The site on this target, an inhibitor I9 domain-containing protein from Agaricomycetes, poses a mixed chemical problem. Its strands present aliphatic and aromatic side chains close to glutamates, with a partly hydrophobic loop and a helix nearby. An antibody Fv has to cover the nonpolar surface while leaving the polar groups with partners or access to water.

Target sequence: MSGKYIVVFKDHASQDQINDYVNQVTNNGGEVTQHYDTVLKGFAAEMPDHLLTSFQASDIIEYVEPDSIVTTQQ

Starting Fv: VH: EVQLVESGAEVKKPGASVKVSCKASGYTFTLYSIHWVRQAPGQRLEWMGWILADAAKIKYSQKFQDRVTITRDTSASTAYMELSSLRSEDTAIYYCARLRFVALEDGESYIVLVLYYWGQGTLVTVSS VL: QSALTQPASVSGSPGQSITISCTGTSSDVGRYPFVSWFQQHPGKAPKLMLYDVSNRPSGVSSRFSGSKSGNTASLTISGLQAEDEADYYCSSLGSSFRFVFGGGTKLTVL

Predicted starting complex, target first:
């Protein structure tokens, strides 16, 4: 199963470290849909739920949670 | 509808421990964090810590880290906060809360992050 | 993390506008847009009035507005009403994904 998630990295995470996680998402059939770098380092992604546990355990990831989408379209 | 329902009021003696529960409904419990916040009478709200409900990450306030333990029971969709070595100044209402984490879909790339959902609060009284 | 600084009390008359300040540091209010304001009536749980500085949840009156400059966030209540008499708390994300609250402000409507 896949879900939408927001992944927030610690301030000291390098772009190379972040890109490694982007690659894990895409290598597992997911898609990074948004990148964040102005306020918090992170990304939004559609990814398999099984990646959640490994991302939550990472020492450079600060927080991971399902993305709640707010839209005017529906 | 997201709901957080806390356990009932407790009276404890100094030196004891208290364990407050927070039962969640209306969402997939294992995918979200639960935060604990307390408020002593006439005092400010104090953030105590959070647990991501799948238990891979826990963060404690520096003030409470030596005395607080946050846990959960995923089969019961329930989070717990245990505070040990109670003192009279630990008399407070203890709230659980859940973040609302939102990315805007219409092409904007920023995050909304707020303690949006709150339990009703659990009064813990520590008296000699 | 130190508590965010709020005035202990503010007062105003019905129909007036008042502003409550919330001052933090460059590690919290000055760093993140994640400032929230809570209203608390006696014996009640806090109610979210504003999030991300200036956004109102559904059901919150447009009389409540917010802003931020540097390390200081502000809540403004226009057209004061008796039911606005309550305690008001700000909060912010702080370092290491920890949260910090302000000391609270008692608003009296005279």
């Amino acid at each position: 199963m896949s879900g939408k998630y927001i992944v927030v990295f610690k301030d000291h995470a390098s772009q190379d470290q972040i890109n490694d996680y982007v690659n894990q998402v895409t290598n597992n059939g997911g898609e990074v849909t948004q990148h964040y770098d102005t306020v918090l380092k992170g990304f939004a992604a559609e990814m398999p739920d099984h990646l959640l546990t490994s991302f939550q355990a990472s020492d450079i990831i600060e927080y991971v949670e399902p993305d709640s989408i707010v839209t005017t379209q529906q | 509808e997201v709901q957080l329902v806390e356990s009932g009021a407790e009276v404890k003696k100094p030196g004891a421990s208290v364990k407050v529960s927070c039962k969640a409904s209306g969402y997939t419990f294992t995918l979200y964090s639960i935060h604990w916040v307390r408020q002593a009478p006439g005092q400010r709200l104090e953030w105590m810590g959070w647990i991501l409900a799948d238990a891979a990450k826990i963060k404690y306030s520096q003030k409470f880290q030596d005395r607080v333990t946050i846990t959960r029971d995923t089969s019961a969709s329930t989070a717990y906060m245990e505070l040990s070595s109670l003192r009279s100044e630990d008399t407070a209402i203890y709230y659980c809360a859940r973040l609302r984490f939102v990315a805007l879909e219409d092409g904007e790339s920023y995050i909304v992050l707020v303690l949006y959902y709150w339990g009703q609060g659990t009064l813990v009284t520590v008296s000699s | 993390q130190s508590a965010l600084t709020q005035p202990a009390s503010v007062s105003g008359s019905p129909g007036q506008s008042i502003t409550i300040s919330c001052t933090g540091t460059s590690s919290d209010v000055g760093r993140y847009p994640f400032v929230s304001w809570f209203q608390q009536h006696p014996g009640k749980a806090p109610k979210l009035m504003l999030y991300d500085v200036s956004n109102r949840p559904s059901g919150v009156s447009s009389r409540f507005s917010g802003s931020k400059s540097g390390n200081t966030a502000s809540l403004t209540i226009s057209g004061l009403q008796a039911e606005d008499e309550a305690d008001y708390y700000c909060s912010s994300l702080g370092s290491s994904f920890r949260f910090v609250f302000g000391g609270g402000t008692k608003l009296t409507v005279l």

All structures and binding changes here are computational predictions rather than measurements. Numbering is sequential along each chain. Each candidate is built from, and compared with, the best design so far, called the working design.

## Candidate 1: heavy 102

Heavy Val102Phe strengthens predicted binding and is carried forward. Both side chains lie against target Ser68 and Val70 from CDR-H3, so the larger ring may simply cover that surface more fully. Meanwhile, light Arg31 trades its salt bridge to target Asp11 for contact with target Val39, including a hydrogen bond to its backbone.

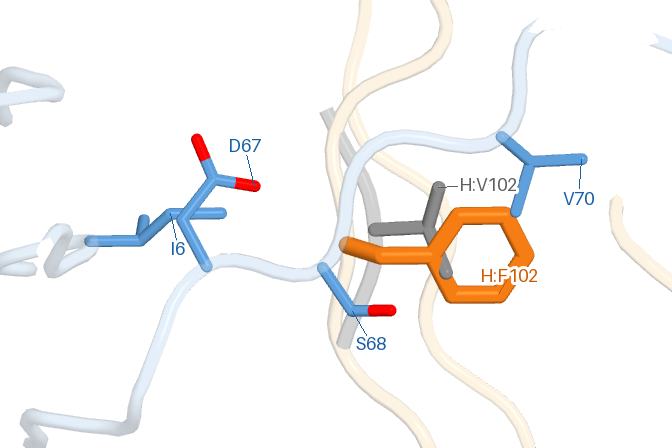
Heavy Val102Phe near target Ser68 and Val70, with the old side chain gray, the new one orange and target residues blue. Only one of the repeated predictions is pictured each time, with dashes for its possible hydrogen bonds; a bond that most other predictions lack is treated as absent in the text.

## Candidate 2: light 55 and 97

Given light Asn55His + Phe97Ile, the candidate is expected to fall far short of the working design. Asn55 in CDR-L2 has no steady target contact, whereas Phe97 in CDR-L3 rests against target Glu62 and Tyr63. The candidate cannot be placed reliably on the target. Loss of the ring is a plausible cause, but the two effects are not separated.

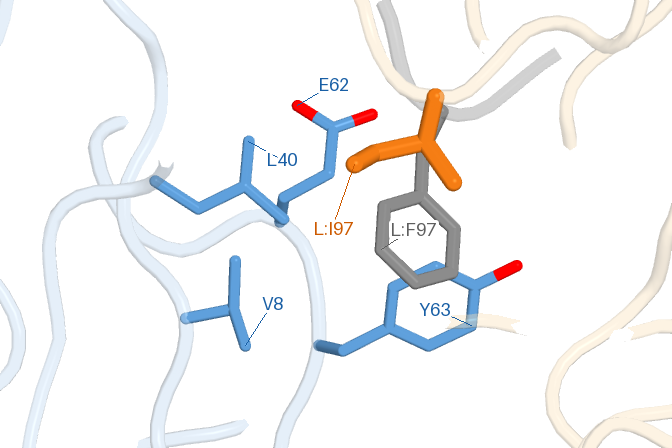
Light Phe97Ile with target Val8, Leu40, Glu62 and Tyr63.

## Candidate 3: heavy 106

The heavy Asp106Ser variant is predicted to bind the target less well. In CDR-H3, Asp106 only grazes target Thr71, while serine hydrogen-bonds to target Thr72. However, heavy Ser33 loses its contact with target Tyr63, and heavy Phe101 its backbone hydrogen bond to target Glu65. The peripheral gain apparently cannot offset these central losses.

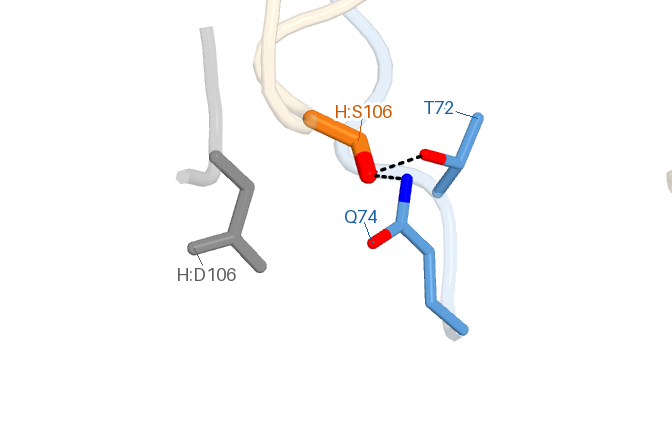
Heavy Asp106Ser near target Thr72 and Gln74, with the old binder overlaid on the new pose.

## Candidate 4: light 58

Light Ser58Gln weakens predicted binding. This CDR-L2 serine brushes target Gln74, and the longer glutamine finds no lasting partner. Heavy Ser33 switches its hydrogen bonding from target Tyr63 to Glu65, although the contacts do not show how so remote a substitution causes this.

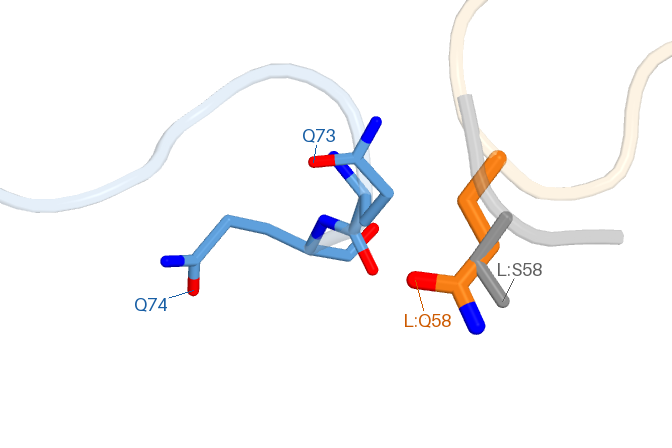
Light Ser58Gln near target Gln73 and Gln74.

## Candidate 5: heavy 105 and light 96

With heavy Glu105Arg + light Ser96Arg, modelled binding falls below that of the working design. Heavy Glu105 in CDR-H3 has only marginal contact with target Gln34, and its replacement forms a salt bridge with target Asp67. Light Arg96 in CDR-L3 loses the serine's faint contact with target Glu62. A new charge pair thus does not ensure improvement, though neither substitution can be blamed individually.

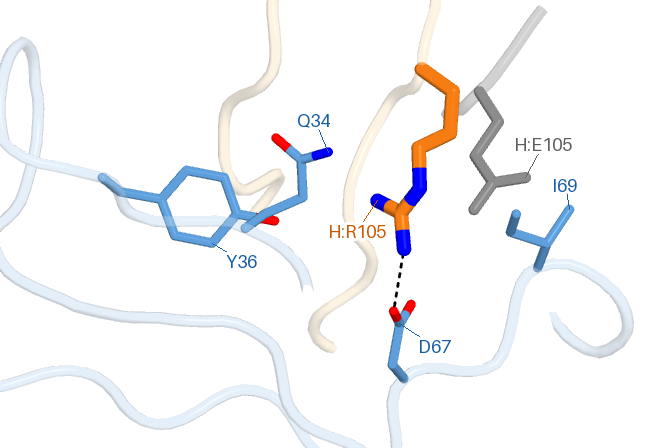
Heavy Glu105Arg with target Gln34, Tyr36, Asp67 and Ile69.

## Candidate 6: heavy 59

The heavy Lys59Tyr variant has lower predicted affinity. The CDR-H2 lysine forms a salt bridge with target Glu62, which tyrosine replaces with a hydrogen bond. Nearby, heavy Lys57 releases target Gln56. The carboxylate appears better served by a positive charge than by a neutral hydroxyl.

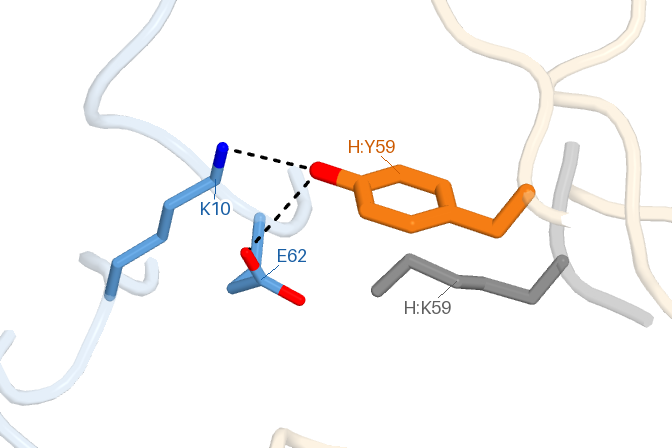
Heavy Lys59Tyr beside target Lys10 and Glu62.

## Candidate 7: heavy 33

Heavy Ser33Val sharply weakens predicted binding. The CDR-H1 serine sits against target Tyr63 and hydrogen-bonds to it, whereas the valine variant yields no dependable binding geometry. Valine both removes the hydroxyl and adds a branch, and either could be costly at such close range.

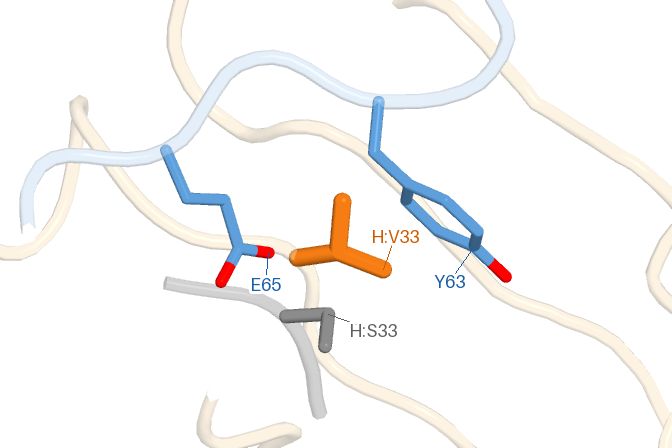
Heavy Ser33Val beside target Tyr63 and Glu65.

## Candidate 8: heavy 33

Given heavy Ser33Thr, the candidate is expected to bind more weakly than the working design. Threonine still touches target Tyr63 but, despite its hydroxyl, loses the serine's hydrogen bond. The backbone bond from heavy Phe101 to target Glu65 also disappears. The extra methyl may prevent the hydroxyl from aligning, which suggests that size matters alongside polarity.

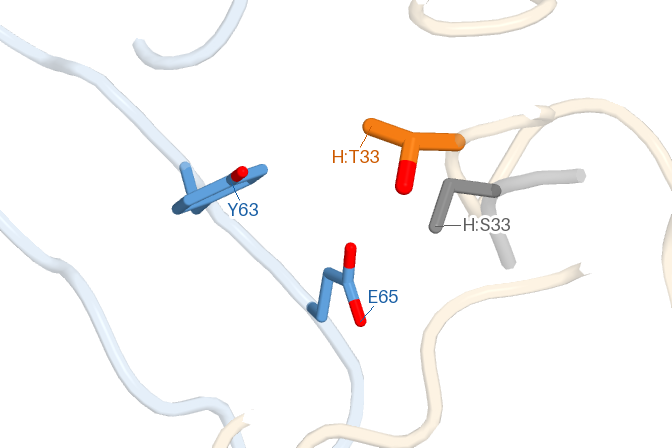
Heavy Ser33Thr beside target Tyr63 and Glu65.

## Candidate 9: light 96

The light Ser96Lys variant is predicted to bind less tightly. Like arginine before it, lysine gives up the serine's slight contact with target Glu62 and forms no salt bridge. Heavy Ser33 also disengages from target Tyr63. Being near an acid is apparently not enough for a long cationic side chain to pair with it.

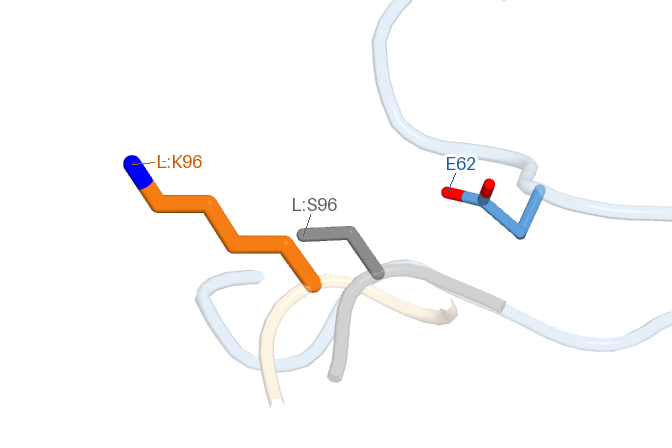
Light Ser96Lys near target Glu62.

## Candidate 10: heavy 32 and 101

Heavy Tyr32Phe + Phe101Ala strengthens predicted binding, and both substitutions join the working design. In CDR-H1, Phe32 retains the tyrosine's contacts with target Glu65 and Pro66. In CDR-H3, Ala101 gives up target Ile6 and Val8 but keeps Tyr63 and the backbone hydrogen bond to Glu65.

Elsewhere in that loop, heavy Arg100 gains a hydrogen bond to target Ser68, heavy Ala103 reaches target Tyr36, and heavy Tyr110 reaches target Val39. Removing bulk may let the loop settle differently, but neither substitution is tested alone.

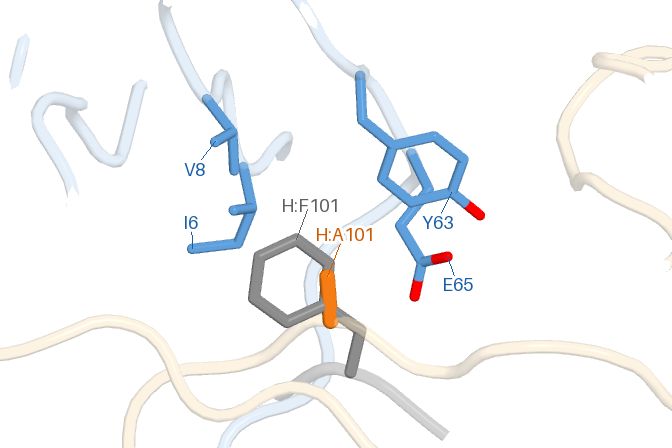
Heavy Phe101Ala with target Ile6, Val8, Tyr63 and Glu65.

## Candidate 11: heavy 33

With heavy Ser33Tyr, modelled binding drops far below that of the working design. Serine now hydrogen-bonds to target Tyr63 through both backbone and side chain. Tyrosine loses this bonding, although it touches target Glu62 and Tyr63 and bonds to the Glu62 backbone. Heavy Trp50 also loses target Tyr63, consistent with the new ring crowding an existing contact.

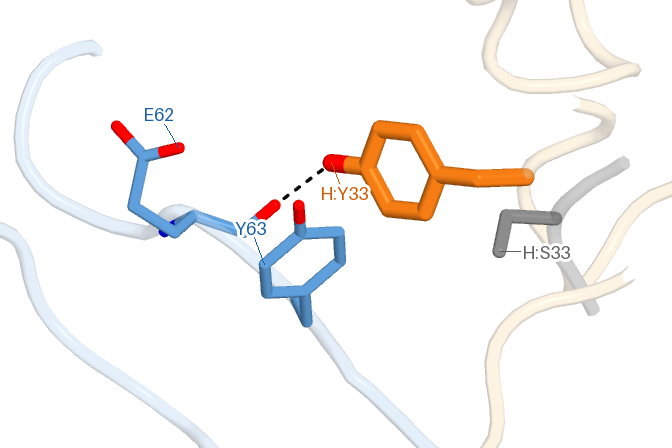
Heavy Ser33Tyr against target Glu62 and Tyr63.

## Candidate 12: heavy 111

The heavy Ile111Thr variant has weaker predicted binding. This CDR-H3 isoleucine covers target Ile6, Val8, Tyr36 and Gly42, a largely nonpolar patch on the strands. Threonine only skims target Leu40, the pose shifts, and heavy Ala103 and Tyr110 lose target Tyr36 and Val39, respectively. The smaller, more polar side chain probably cannot anchor the loop there.

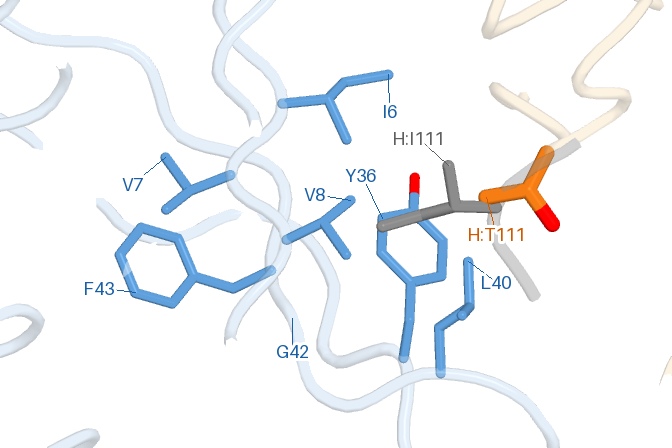
Heavy Ile111Thr with target Ile6, Val8, Tyr36, Leu40 and Gly42.

## Candidate 13: light 56

Light Arg56Asn leaves predicted binding essentially unchanged and is not adopted. The CDR-L2 arginine has glancing contact with target Gln73 and Gln74, and asparagine makes no persistent contact. The arginine therefore seems to contribute little at the target's C-terminal end.

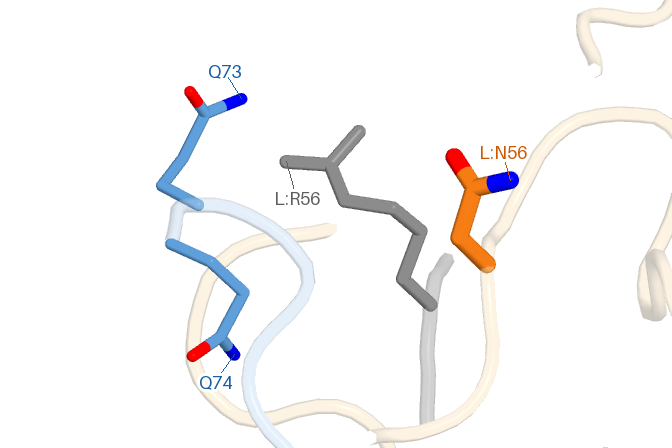
Light Arg56Asn near target Gln73 and Gln74.

## Candidate 14: heavy 33

Given heavy Ser33Phe, the candidate is expected to trail the working design in affinity. The ring meets target Glu62 and Tyr63 but loses the serine's hydrogen bonding. Heavy Trp50 again loses target Tyr63, and the salt bridge from heavy Lys59 to target Glu62 breaks. Every replacement tried here is larger than serine and fares worse, which points to limited room.

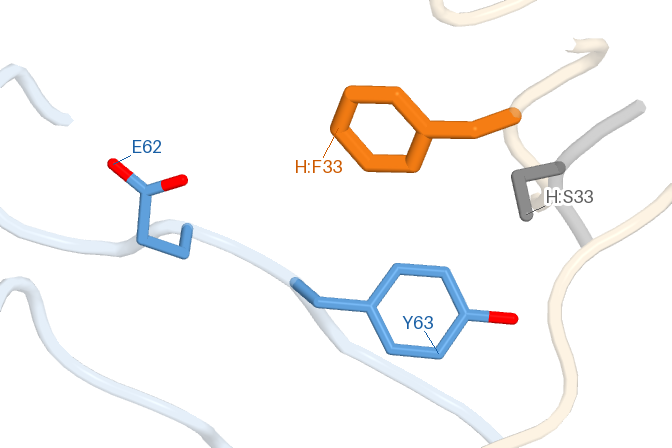
Heavy Ser33Phe against target Glu62 and Tyr63.

## Candidate 15: light 97

The light Phe97Leu variant is predicted to bind less well. Both residues lie against target Glu62, so the contacts do not explain the difference. A flat ring may fill this space better than a branched chain, a reading that also fits the earlier candidate carrying isoleucine here.

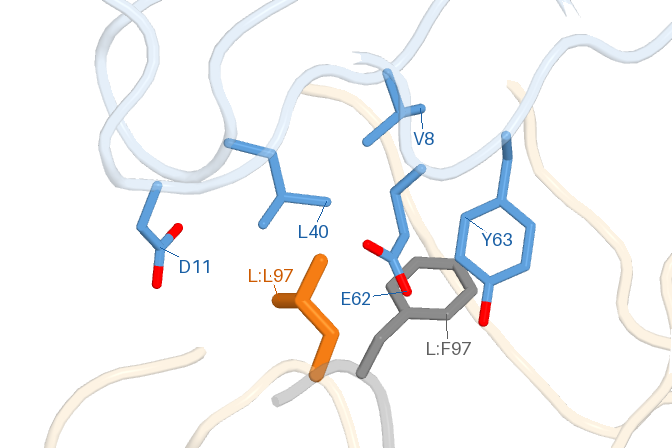
Light Phe97Leu with target Val8, Leu40, Glu62 and Tyr63.

## Candidate 16: heavy 101

Heavy Ala101Tyr greatly weakens predicted binding. Alanine touches target Tyr63 and Glu65 and bonds to the latter through its backbone, while the tyrosine variant has no convincing bound arrangement. Phenylalanine occupied this position earlier, so bulk alone is an incomplete explanation. The added hydroxyl may be hard to accommodate beside the nonpolar strand surface.

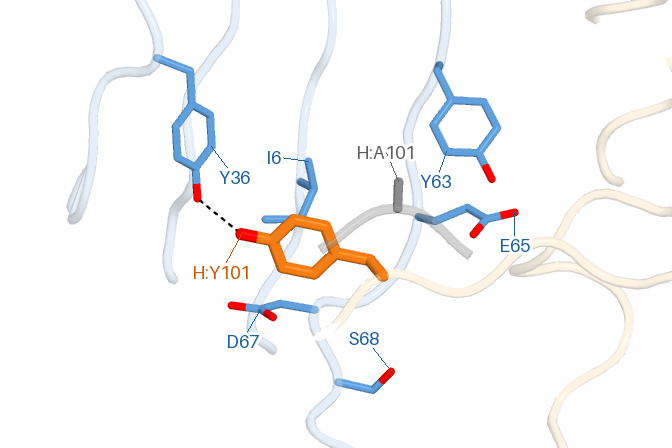
Heavy Ala101Tyr with target Ile6, Tyr36, Tyr63 and Glu65.

## Candidate 17: heavy 54

With heavy Asp54Leu, the candidate is expected to surpass the working design, and the substitution is kept. The CDR-H2 aspartate makes only slight contact with target Thr53 and Gln56. Leucine nestles against Leu52, Thr53 and Gln56 of the target helix and bonds to Gln56 through its backbone.

The backbones of heavy Thr30 and Ala55 also gain hydrogen bonds to target Gln56. Replacing a charge that is costly to bury with a nonpolar group plausibly lets the loop approach the helix more closely.

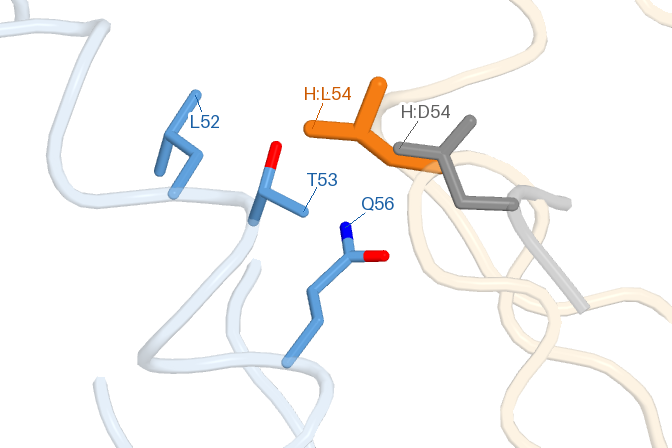
Heavy Asp54Leu against target Leu52, Thr53 and Gln56.

## The resulting design

The best design overall carries heavy Tyr32Phe + Asp54Leu + Phe101Ala + Val102Phe, with the light chain unchanged. Its predicted binding is far stronger than that of the starting Fv, and the modelled interface is moderately confident.

Final Fv: VH: EVQLVESGAEVKKPGASVKVSCKASGYTFTLFSIHWVRQAPGQRLEWMGWILALAAKIKYSQKFQDRVTITRDTSASTAYMELSSLRSEDTAIYYCARLRAFALEDGESYIVLVLYYWGQGTLVTVSS VL: QSALTQPASVSGSPGQSITISCTGTSSDVGRYPFVSWFQQHPGKAPKLMLYDVSNRPSGVSSRFSGSKSGNTASLTISGLQAEDEADYYCSSLGSSFRFVFGGGTKLTVL

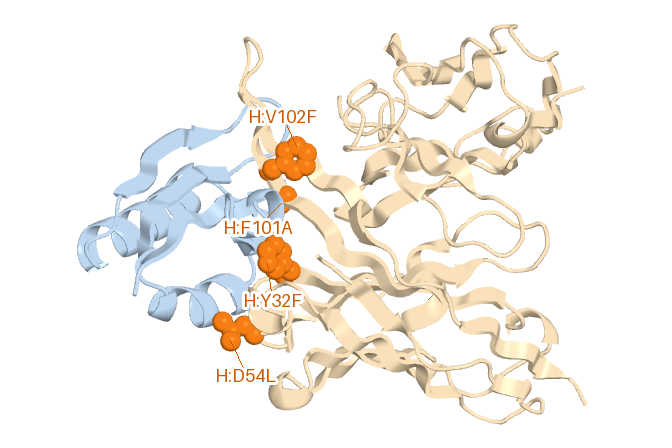
The final complex, with the target pale blue, the binder pale orange and side chains that differ from the start as orange spheres.

## What this target favors

The predictions favor an interface centered on target Tyr63, surrounded by a small serine at heavy 33 and by heavy His35, Trp50, Leu99 and Leu113. Beside it, target Glu62 is best matched by a lysine at heavy 59 and an aromatic ring at light 97. Target Glu65 takes a backbone hydrogen bond from heavy 101, where alanine suffices alongside heavy Phe32.

Nonpolar side chains are favored on either side: isoleucine at heavy 111 for the target's Ile6, Val8 and Tyr36 patch, and leucine at heavy 54 for its helix. Light Tyr32, Pro33 and Phe34 cover the target's Val39 and Leu40 loop. Phenylalanine is preferred to valine at heavy 102, although it holds no steady contact in the final model.

The predictions argue against enlarging heavy 33, placing tyrosine at heavy 59 or 101, putting threonine at heavy 111, or adding a long cation at light 96. New polar contacts at the rim bring no net predicted gain in the candidates that form them at heavy 105 and 106.